The starting design was a 124-residue nanobody (VHH) set against a patch of strands and loops on a DUF736 domain-containing protein from Acetobacteraceae. All structures and binding outcomes described here were computed predictions, not measurements.

Target sequence: MHLGTFTRTENGFFGQITSFLMADDLAIIPNENRTSENAPDYRVLRGLDDDGTDVGCAWARQGERIGLWLAVMIDDPLFVRPLRVRLMPDRDSADSFRLVWNRPEWRHGPH

Starting nanobody: QVQLVESGGGLVQPGGSLRLSCAASGFYFFFFGMNWVRQPPGKGLEWVSGISDGGRRTVYADSVEGRFTIIRDNDKKMVYLQMTSLKTEDTAVYYCAKDQKGGGSFELENLEHEGQGTQVTVSS

Predicted structure:
Amino acid sequence: MHLGTFTRTENGFFGQITSFLMADDLAIIPNENRTSENAPDYRVLRGLDDDGTDVGCAWARQGERIGLWLAVMIDDPLFVRPLRVRLMPDRDSADSFRLVWNRPEWRHGPH
Amino acid sequence: QVQLVESGGGLVQPGGSLRLSCAASGFYFFFFGMNWVRQPPGKGLEWVSGISDGGRRTVYADSVEGRFTIIRDNDKKMVYLQMTSLKTEDTAVYYCAKDQKGGGSFELENLEHEGQGTQVTVSS
Repeated sequence: MHLGTFTRTENGFFGQITSFLMADDLAIIPNENRTSENAPDYRVLRGLDDDGTDVGCAWARQGERIGLWLAVMIDDPLFVRPLRVRLMPDRDSADSFRLVWNRPEWRHGPH
Repeated sequence: QVQLVESGGGLVQPGGSLRLSCAASGFYFFFFGMNWVRQPPGKGLEWVSGISDGGRRTVYADSVEGRFTIIRDNDKKMVYLQMTSLKTEDTAVYYCAKDQKGGGSFELENLEHEGQGTQVTVSS
């Protein structure tokens, strides 16, 4: 499921998330306060201002064929679990990215 | 809503200096290129200078290159135009303009200016 288009700029990624219940601008900016190896590479902000609300984080990944993509996590107190999405490069431009979501597959694992 | 407030204009003699300021709000300033445009008396708008969202690229009109410097402060959401060696042909109302293309296009047709502008008058 395609949730939106983002533009890569010098300062990060900016675009819109749109679904049946959501329509917001999102900014994905470098995390300048990394304190560990596992710290996120990016912060995710909601809103039109640089005072935007912190709604998640992202980790940079390197695909062999596709290059850079982001593993994005967005969370809210009203969510039963965090929303996990991927920011994938678009074919049309080096600076164009698409936000993609897939519902997790049903599985029957041990408890 | 986009808001751009220009200030710092005034009357100066040829060879003088001024620093224009632009305070921006109502949009995610951090992701957009910013520009200065001017309107000389009885003439249309003229693009002056642009700066990319991260500040890594600055571009100037030939008529001002070497004399004007564009600067941005993303923490304060400010854009500046440092003007030196001013000439009478620099007389105009100066406007701060948001680039509609993320990162910056620096093309007059892609700019939004919402402010009142600030008058710069260079006269003996």

Residues are numbered sequentially along each chain, not by an antibody scheme.

Two binder loops made most of the contacts. In the first, F31 lay against target T9, N11, G12, F13, F14, A27 and I29. Beside it, binder Y28 packed against target F14, A27, L48 and D49, binder F30 met target N11 and I29, and binder F32 touched target F14. The second loop was polar: S52 and the backbone of G54, G55 and R56 hydrogen-bonded to target E10, while binder D53 bonded to target T9 and N11. Salt bridges joined binder R56 to target E10 and binder K77 to target D50.

Each trial was built on, and compared with, the best design so far, called the reference.

## Trial 1: positions 28, 30 and 54

With Y to F at position 28, F to R at position 30 and G to S at position 54, computed binding went down. The mutations removed a hydroxyl, put a charge where a ring had met target I29, and added a side chain to the turn around target E10. The variant could not be placed reliably, so its contacts offered no explanation, and the start remained the reference.

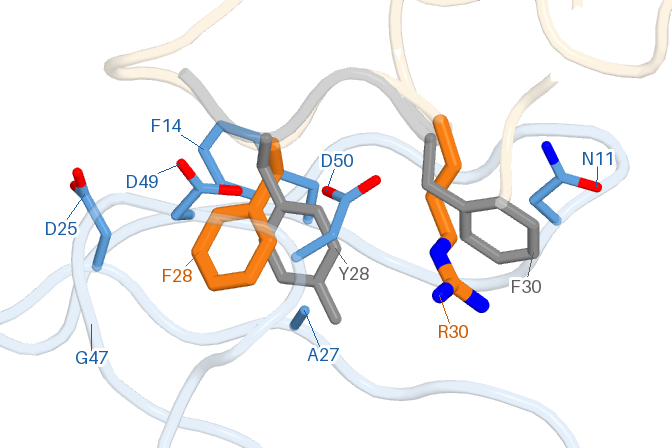
Y to F at position 28 and F to R at position 30, with old side chains in gray, new ones in orange, and target residues including N11, F14 and D50 in blue. Each close-up shows one of several predicted models, with close polar atoms joined by dashes; the text counts only contacts that most of the models share.

## Trial 2: positions 30, 53 and 54

Combining F to K at position 30, D to E at position 53 and G to S at position 54 gave a far poorer predicted binder, with no dependable pose. Binder D53 had hydrogen-bonded to target T9 and N11. Glutamate keeps the charge but is one carbon longer and may have overshot those partners, although either accompanying mutation could also have been responsible.

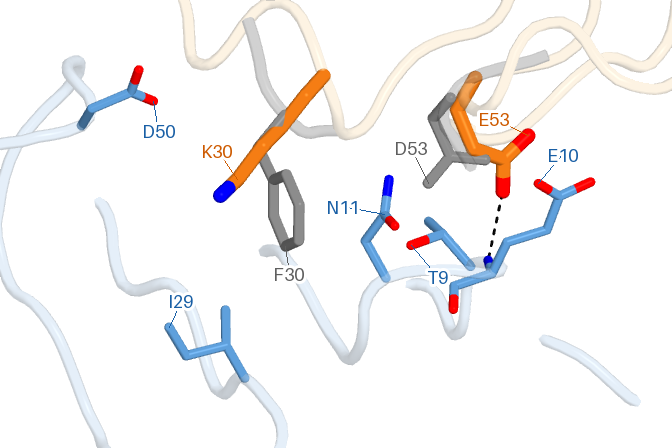
D to E at position 53 and F to K at position 30, with target T9, E10, N11, I29 and D50.

## Trial 3: position 54

The predicted effect of G to P at position 54 was strongly negative. The glycine backbone had hydrogen-bonded to target E10. Proline has no amide hydrogen to donate and restricts the backbone's shape, so it plausibly disrupted both the bond and the turn, though no trustworthy pose emerged to confirm this.

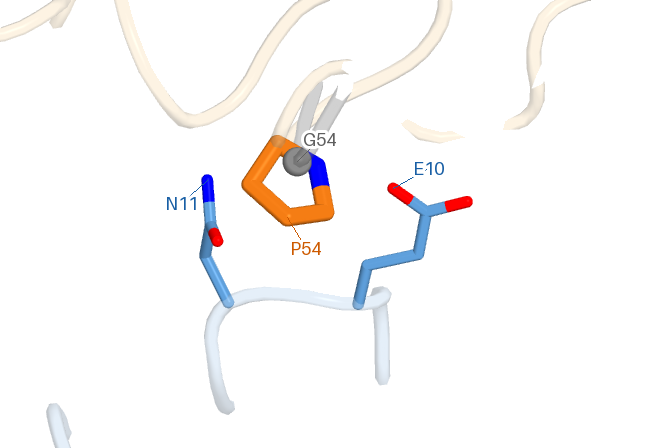
G to P at position 54, laid onto the reference pose beside target E10 and N11.

## Trial 4: position 54

After G to T at position 54, computed binding went down sharply, and the binder's placement became uncertain. Threonine retains the amide hydrogen, so a missing donor for target E10 could not explain both this result and the last. More likely, the turn needed glycine's small size or its access to unusual backbone angles.

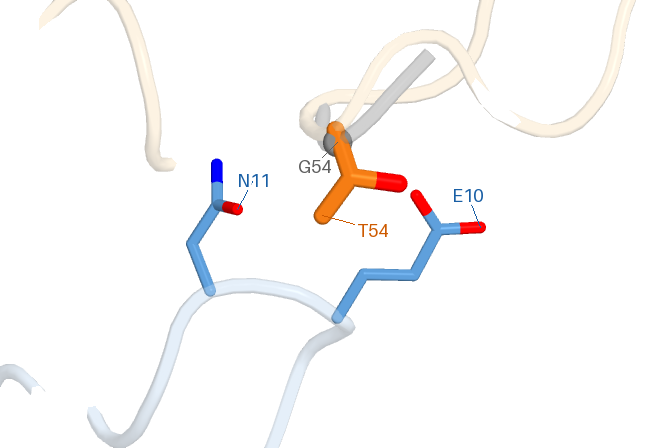
G to T at position 54, overlaid on the reference pose with target E10 and N11.

## Trial 5: position 55

G to R at position 55 made a much poorer predicted binder. A positive charge near target E10 might look attractive, but binder G55 had engaged that glutamate through its backbone. No reliable pose was found, and one reading is that the loop's shape mattered more than an added charge.

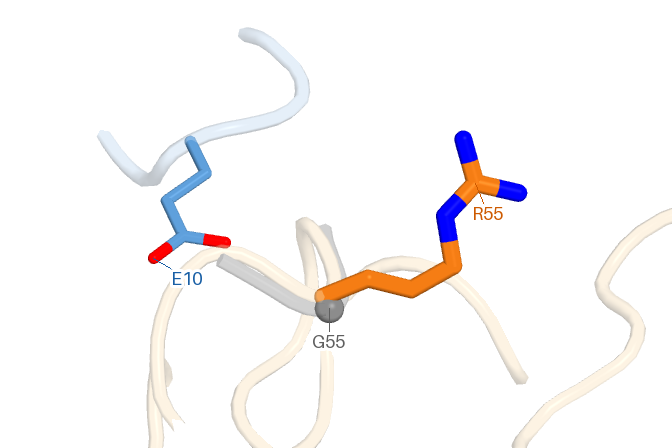
G to R at position 55, laid onto the reference pose near target E10.

## Trial 6: positions 31, 53 and 55

Together, F to Y at position 31, D to N at position 53 and G to K at position 55 had a large negative predicted effect. A hydroxyl was added to the ring nestled against target F14, A27 and I29, the partner of target T9 and N11 lost its charge, and a glycine bonded to target E10 was replaced. Any of these could have hurt, and the uncertain pose did not distinguish them.

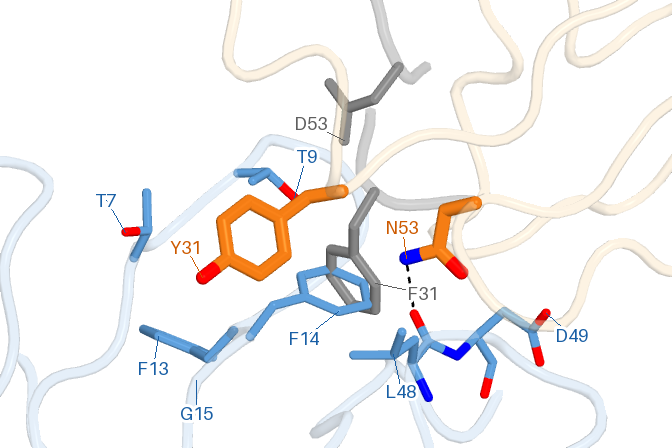
F to Y at position 31 and D to N at position 53, with target residues including T9, F13 and F14.

## Trial 7: position 102

With G to P at position 102, computed binding went up, and the variant became the reference. This glycine, in the binder's third loop, had only grazed target T9. Proline rested against target T7 and F14, both strand residues, and binder D53 gained packing against target N11. The proline ring probably helped by supplying nonpolar surface, and perhaps by stiffening the loop. The same substitution had fared very differently at position 54, where the backbone itself made the contact.

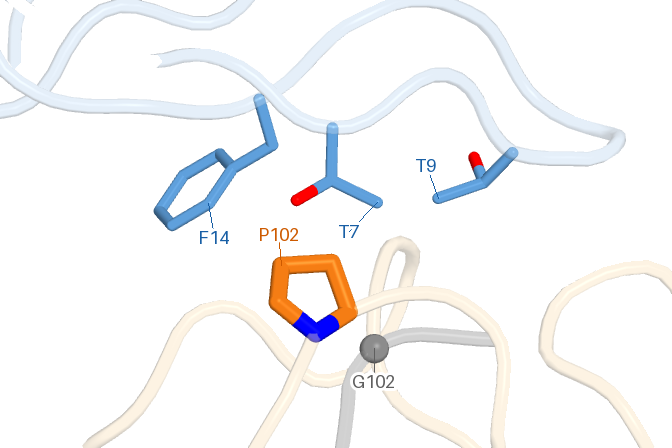
G to P at position 102, with target T7, T9 and F14.

## Trial 8: position 103

G to H at position 103 sent computed binding steeply down. Like the glycine that had preceded it in the chain, binder G103 had only brushed target T9, but light contact does not guarantee spare room. Histidine may have crowded the target or distorted the loop next to binder P102, though the pose was too uncertain to tell.

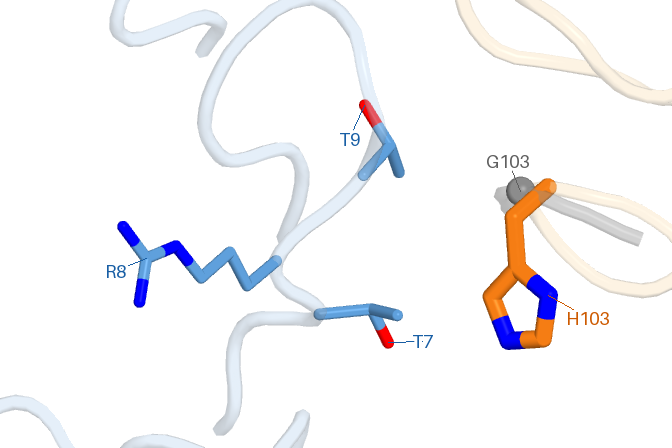
G to H at position 103, with target T7, R8 and T9.

## Trial 9: positions 28, 30 and 56

The variant carrying Y to F at position 28, F to M at position 30 and R to S at position 56 was a better predicted binder, and all three mutations entered the reference.

Binder F28 gave up tyrosine's hydrogen bond to the backbone of target D49, but reached target L45 and bonded backbone to backbone with target L48. Binder M30 kept the contacts with target N11 and added packing against target I29, as suits a flexible, nonpolar side chain. Binder S56 kept the backbone bond to target E10 and exchanged arginine's packing for a side-chain hydrogen bond. Elsewhere, binder G55 lost its bond to target E10, and binder D53 its packing against target N11. No single mutation could be credited with the net gain.

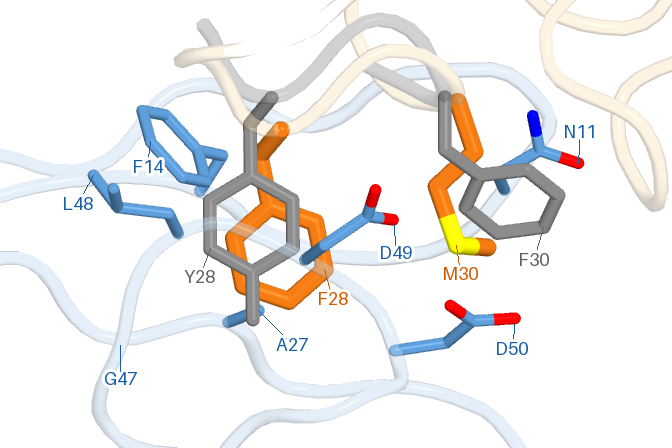
Y to F at position 28 and F to M at position 30, with target residues including N11, F14, L48 and D49.

## Trial 10: positions 31, 32 and 56

For F to I at position 31, F to Y at position 32 and S to R at position 56, the predicted effect was negative. The binder shifted on the target. Its I31 touched only target F14 and L48, abandoning most of phenylalanine's broad footprint, and its Y32 left target F14 to hydrogen-bond with the backbone of target L48. Binder F28 lost its hold on target F14 and A27 and its backbone bond to target L48. The second loop gained some contacts, which suggests that the cost lay in the disturbed aromatic cluster.

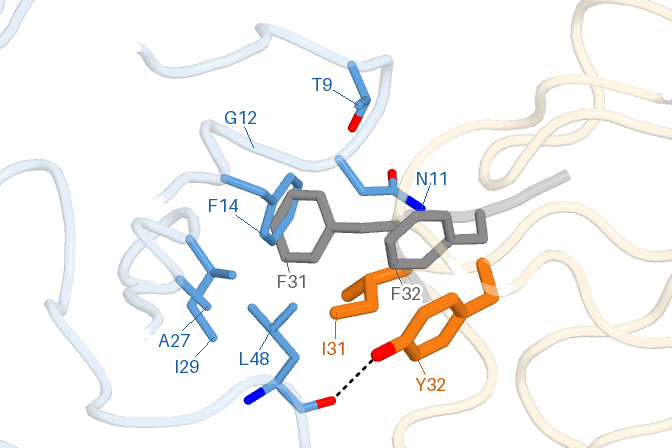
F to I at position 31 and F to Y at position 32, with target residues including F14, A27, I29 and L48.

## Trial 11: positions 28, 54 and 56

F to V at position 28, G to L at position 54 and S to I at position 56 produced a far poorer predicted binder that lacked a credible pose. Valine was probably too short to span from target F14 to the target loop at G47 to D50. The other mutations put greasy bulk beside target E10, and replacing binder G54 had already been costly by itself.

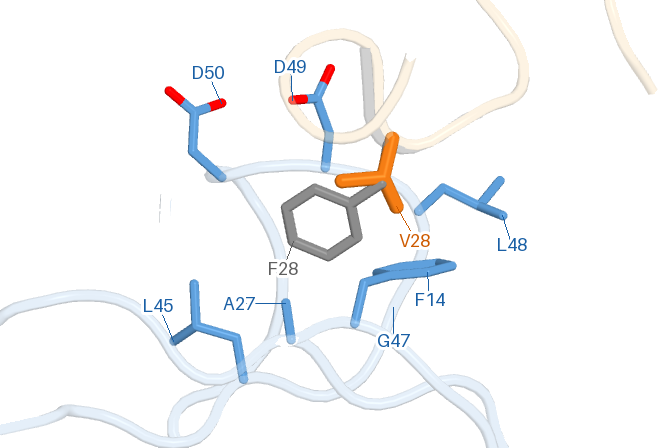
F to V at position 28, laid onto the reference pose among target residues including F14, A27, L45 and L48.

## Trial 12: positions 26, 28 and 54

Following G to N at position 26, F to L at position 28 and G to N at position 54, computed binding went far down, with no settled placement. Binder G26 had made only glancing contact with target L48, and leucine lacked the flat ring that had lain against target F14. Because binder G54 was replaced again, the trial said little about the other two positions.

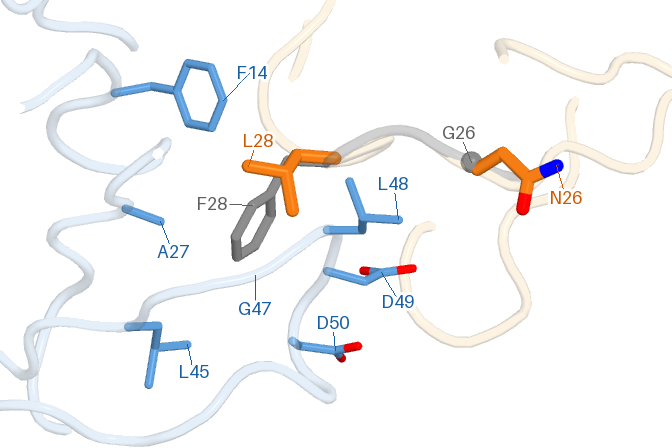
F to L at position 28 and G to N at position 26, overlaid on the reference pose with target residues including F14, L48 and D49.

## Trial 13: positions 30, 32 and 53

The combination of M to V at position 30, F to L at position 32 and D to G at position 53 had a strongly negative predicted effect. Smaller side chains now occupied positions that had reached target I29 and F14, and the carboxylate that had bonded to target T9 and N11 was gone. Lost contact was a plausible cause, but the modelled arrangement was too doubtful to interpret.

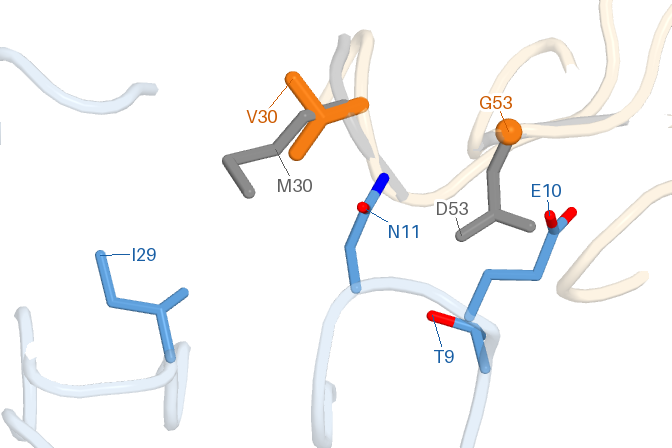
D to G at position 53 and M to V at position 30, laid onto the reference pose with target T9, E10, N11 and I29.

## Trial 14: positions 28, 30 and 56

With F to Y at position 28, M to K at position 30 and S to A at position 56, computed binding went up, making this the new reference.

Binder Y28 no longer packed against target L45, G47 or D50, but stayed on target F14 and A27 and hydrogen-bonded to target D50 and the backbone of D49 and D50. Binder K30 traded contact with target I29 for a salt bridge to target D50, which lost its bridge to binder K77. Binder A56 held target E10 through its backbone alone. In addition, binder G55 regained its bond to that glutamate, binder D53 bonded to its backbone, and binder P102 picked up packing against target F14.

A hydroxyl and a positive charge probably suited the target's acidic loop, though neither was tested alone. K30 had also appeared in trial 2, a reminder that a mutation cannot be judged from one combination.

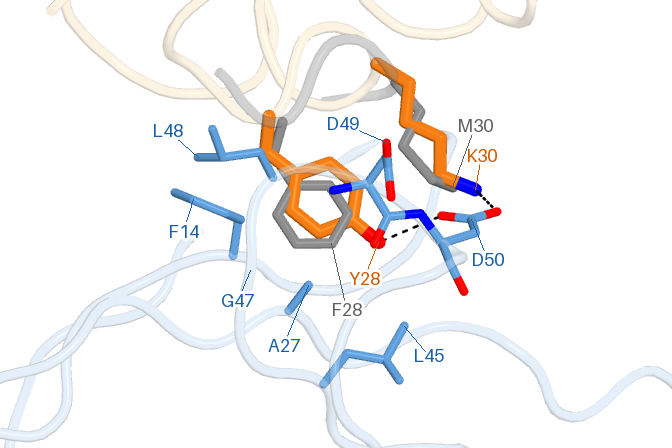
F to Y at position 28 and M to K at position 30, with target residues including F14, A27, D49 and D50.

## Trial 15: position 53

D to L at position 53 yielded a much poorer predicted binder, which could not be positioned with confidence. The aspartate had hydrogen-bonded to target T9 and N11 and to the backbone of target E10 and N11. Leucine has a similar branched shape but no polar side-chain atoms, pointing to those bonds as the likely loss.

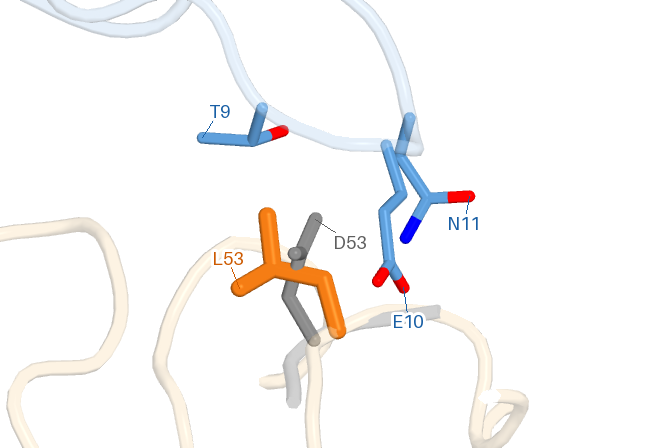
D to L at position 53, overlaid on the reference pose with target T9, E10 and N11.

## Trial 16: position 53

The predicted effect of D to K at position 53 was heavily negative, and no convincing pose resulted. Binder D53 had sat close to the like charge of target E10, so reversing its charge might have seemed helpful. Lysine, however, is long and cannot accept hydrogen bonds with its charged tip. Aspartate's bonding apparently outweighed any repulsion.

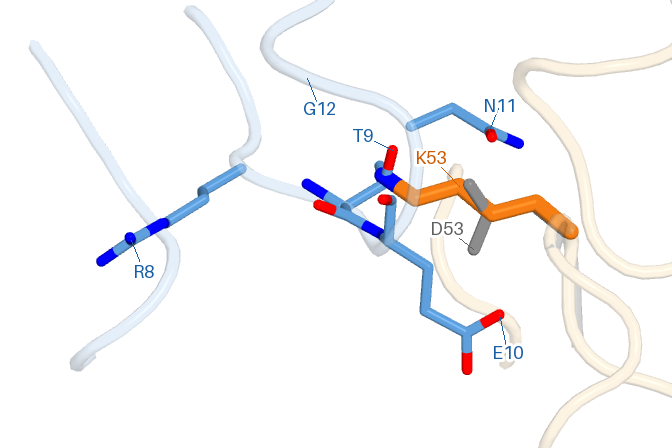
D to K at position 53, laid onto the reference pose with target R8, T9, E10, N11 and G12.

## Trial 17: position 30

After K to R at position 30, computed binding went down. Arginine kept the salt bridge to target D50 and the backbone bond to target N11, but no longer packed against N11. Binder Y28 lost its hydrogen bonds to target D50 while gaining contact with target G47 and a backbone bond to target L48. The bulkier arginine may have upset the way the two binder residues shared that aspartate.

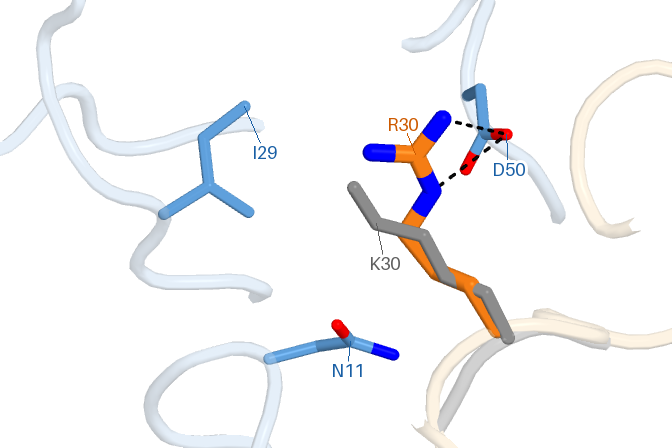
K to R at position 30, with target N11, I29 and D50.

## What the predictions favor

The best design overall came from trial 14 and was a far better predicted binder than the start. Its net mutations were F to K at position 30, R to A at position 56 and G to P at position 102.

Final nanobody: QVQLVESGGGLVQPGGSLRLSCAASGFYFKFFGMNWVRQPPGKGLEWVSGISDGGARTVYADSVEGRFTIIRDNDKKMVYLQMTSLKTEDTAVYYCAKDQKPGGSFELENLEHEGQGTQVTVSS

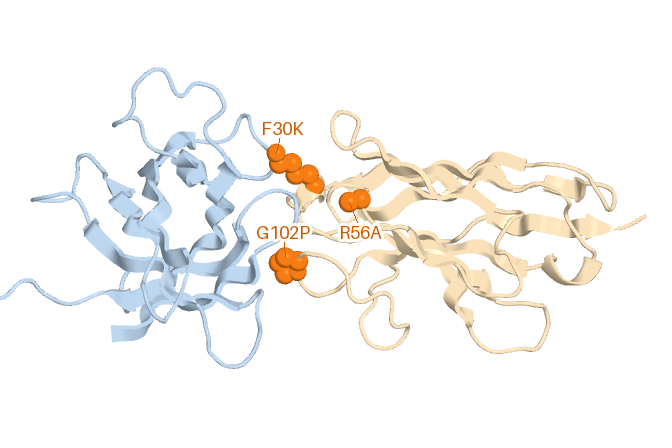
The whole final complex, with the target in pale blue, the binder in pale orange and the side chains that differ from the start as orange spheres.

Over the target's strands around F14, the predictions favor rings on the binder: phenylalanine at 31 and 32, tyrosine or phenylalanine at 28, and proline at 102, the only gain traced to a single mutation. At the target's acidic D49 and D50, they favor polar and positive partners, supplied in the best design by binder Y28, K30 and K77, with lysine preferred to arginine at 30. Along target T9 to N11, they favor a compact binder turn with aspartate at 53 and glycines at 54 and 55, supported by the unvaried S52. A small residue suffices at binder position 56, where the backbone makes the bond.

The predictions argue against replacing binder D53, G54 or G55, even to place an opposite charge near target E10, and against histidine at 103. Changes to binder F31 and F32 also look unfavorable, though they were tried only alongside other mutations.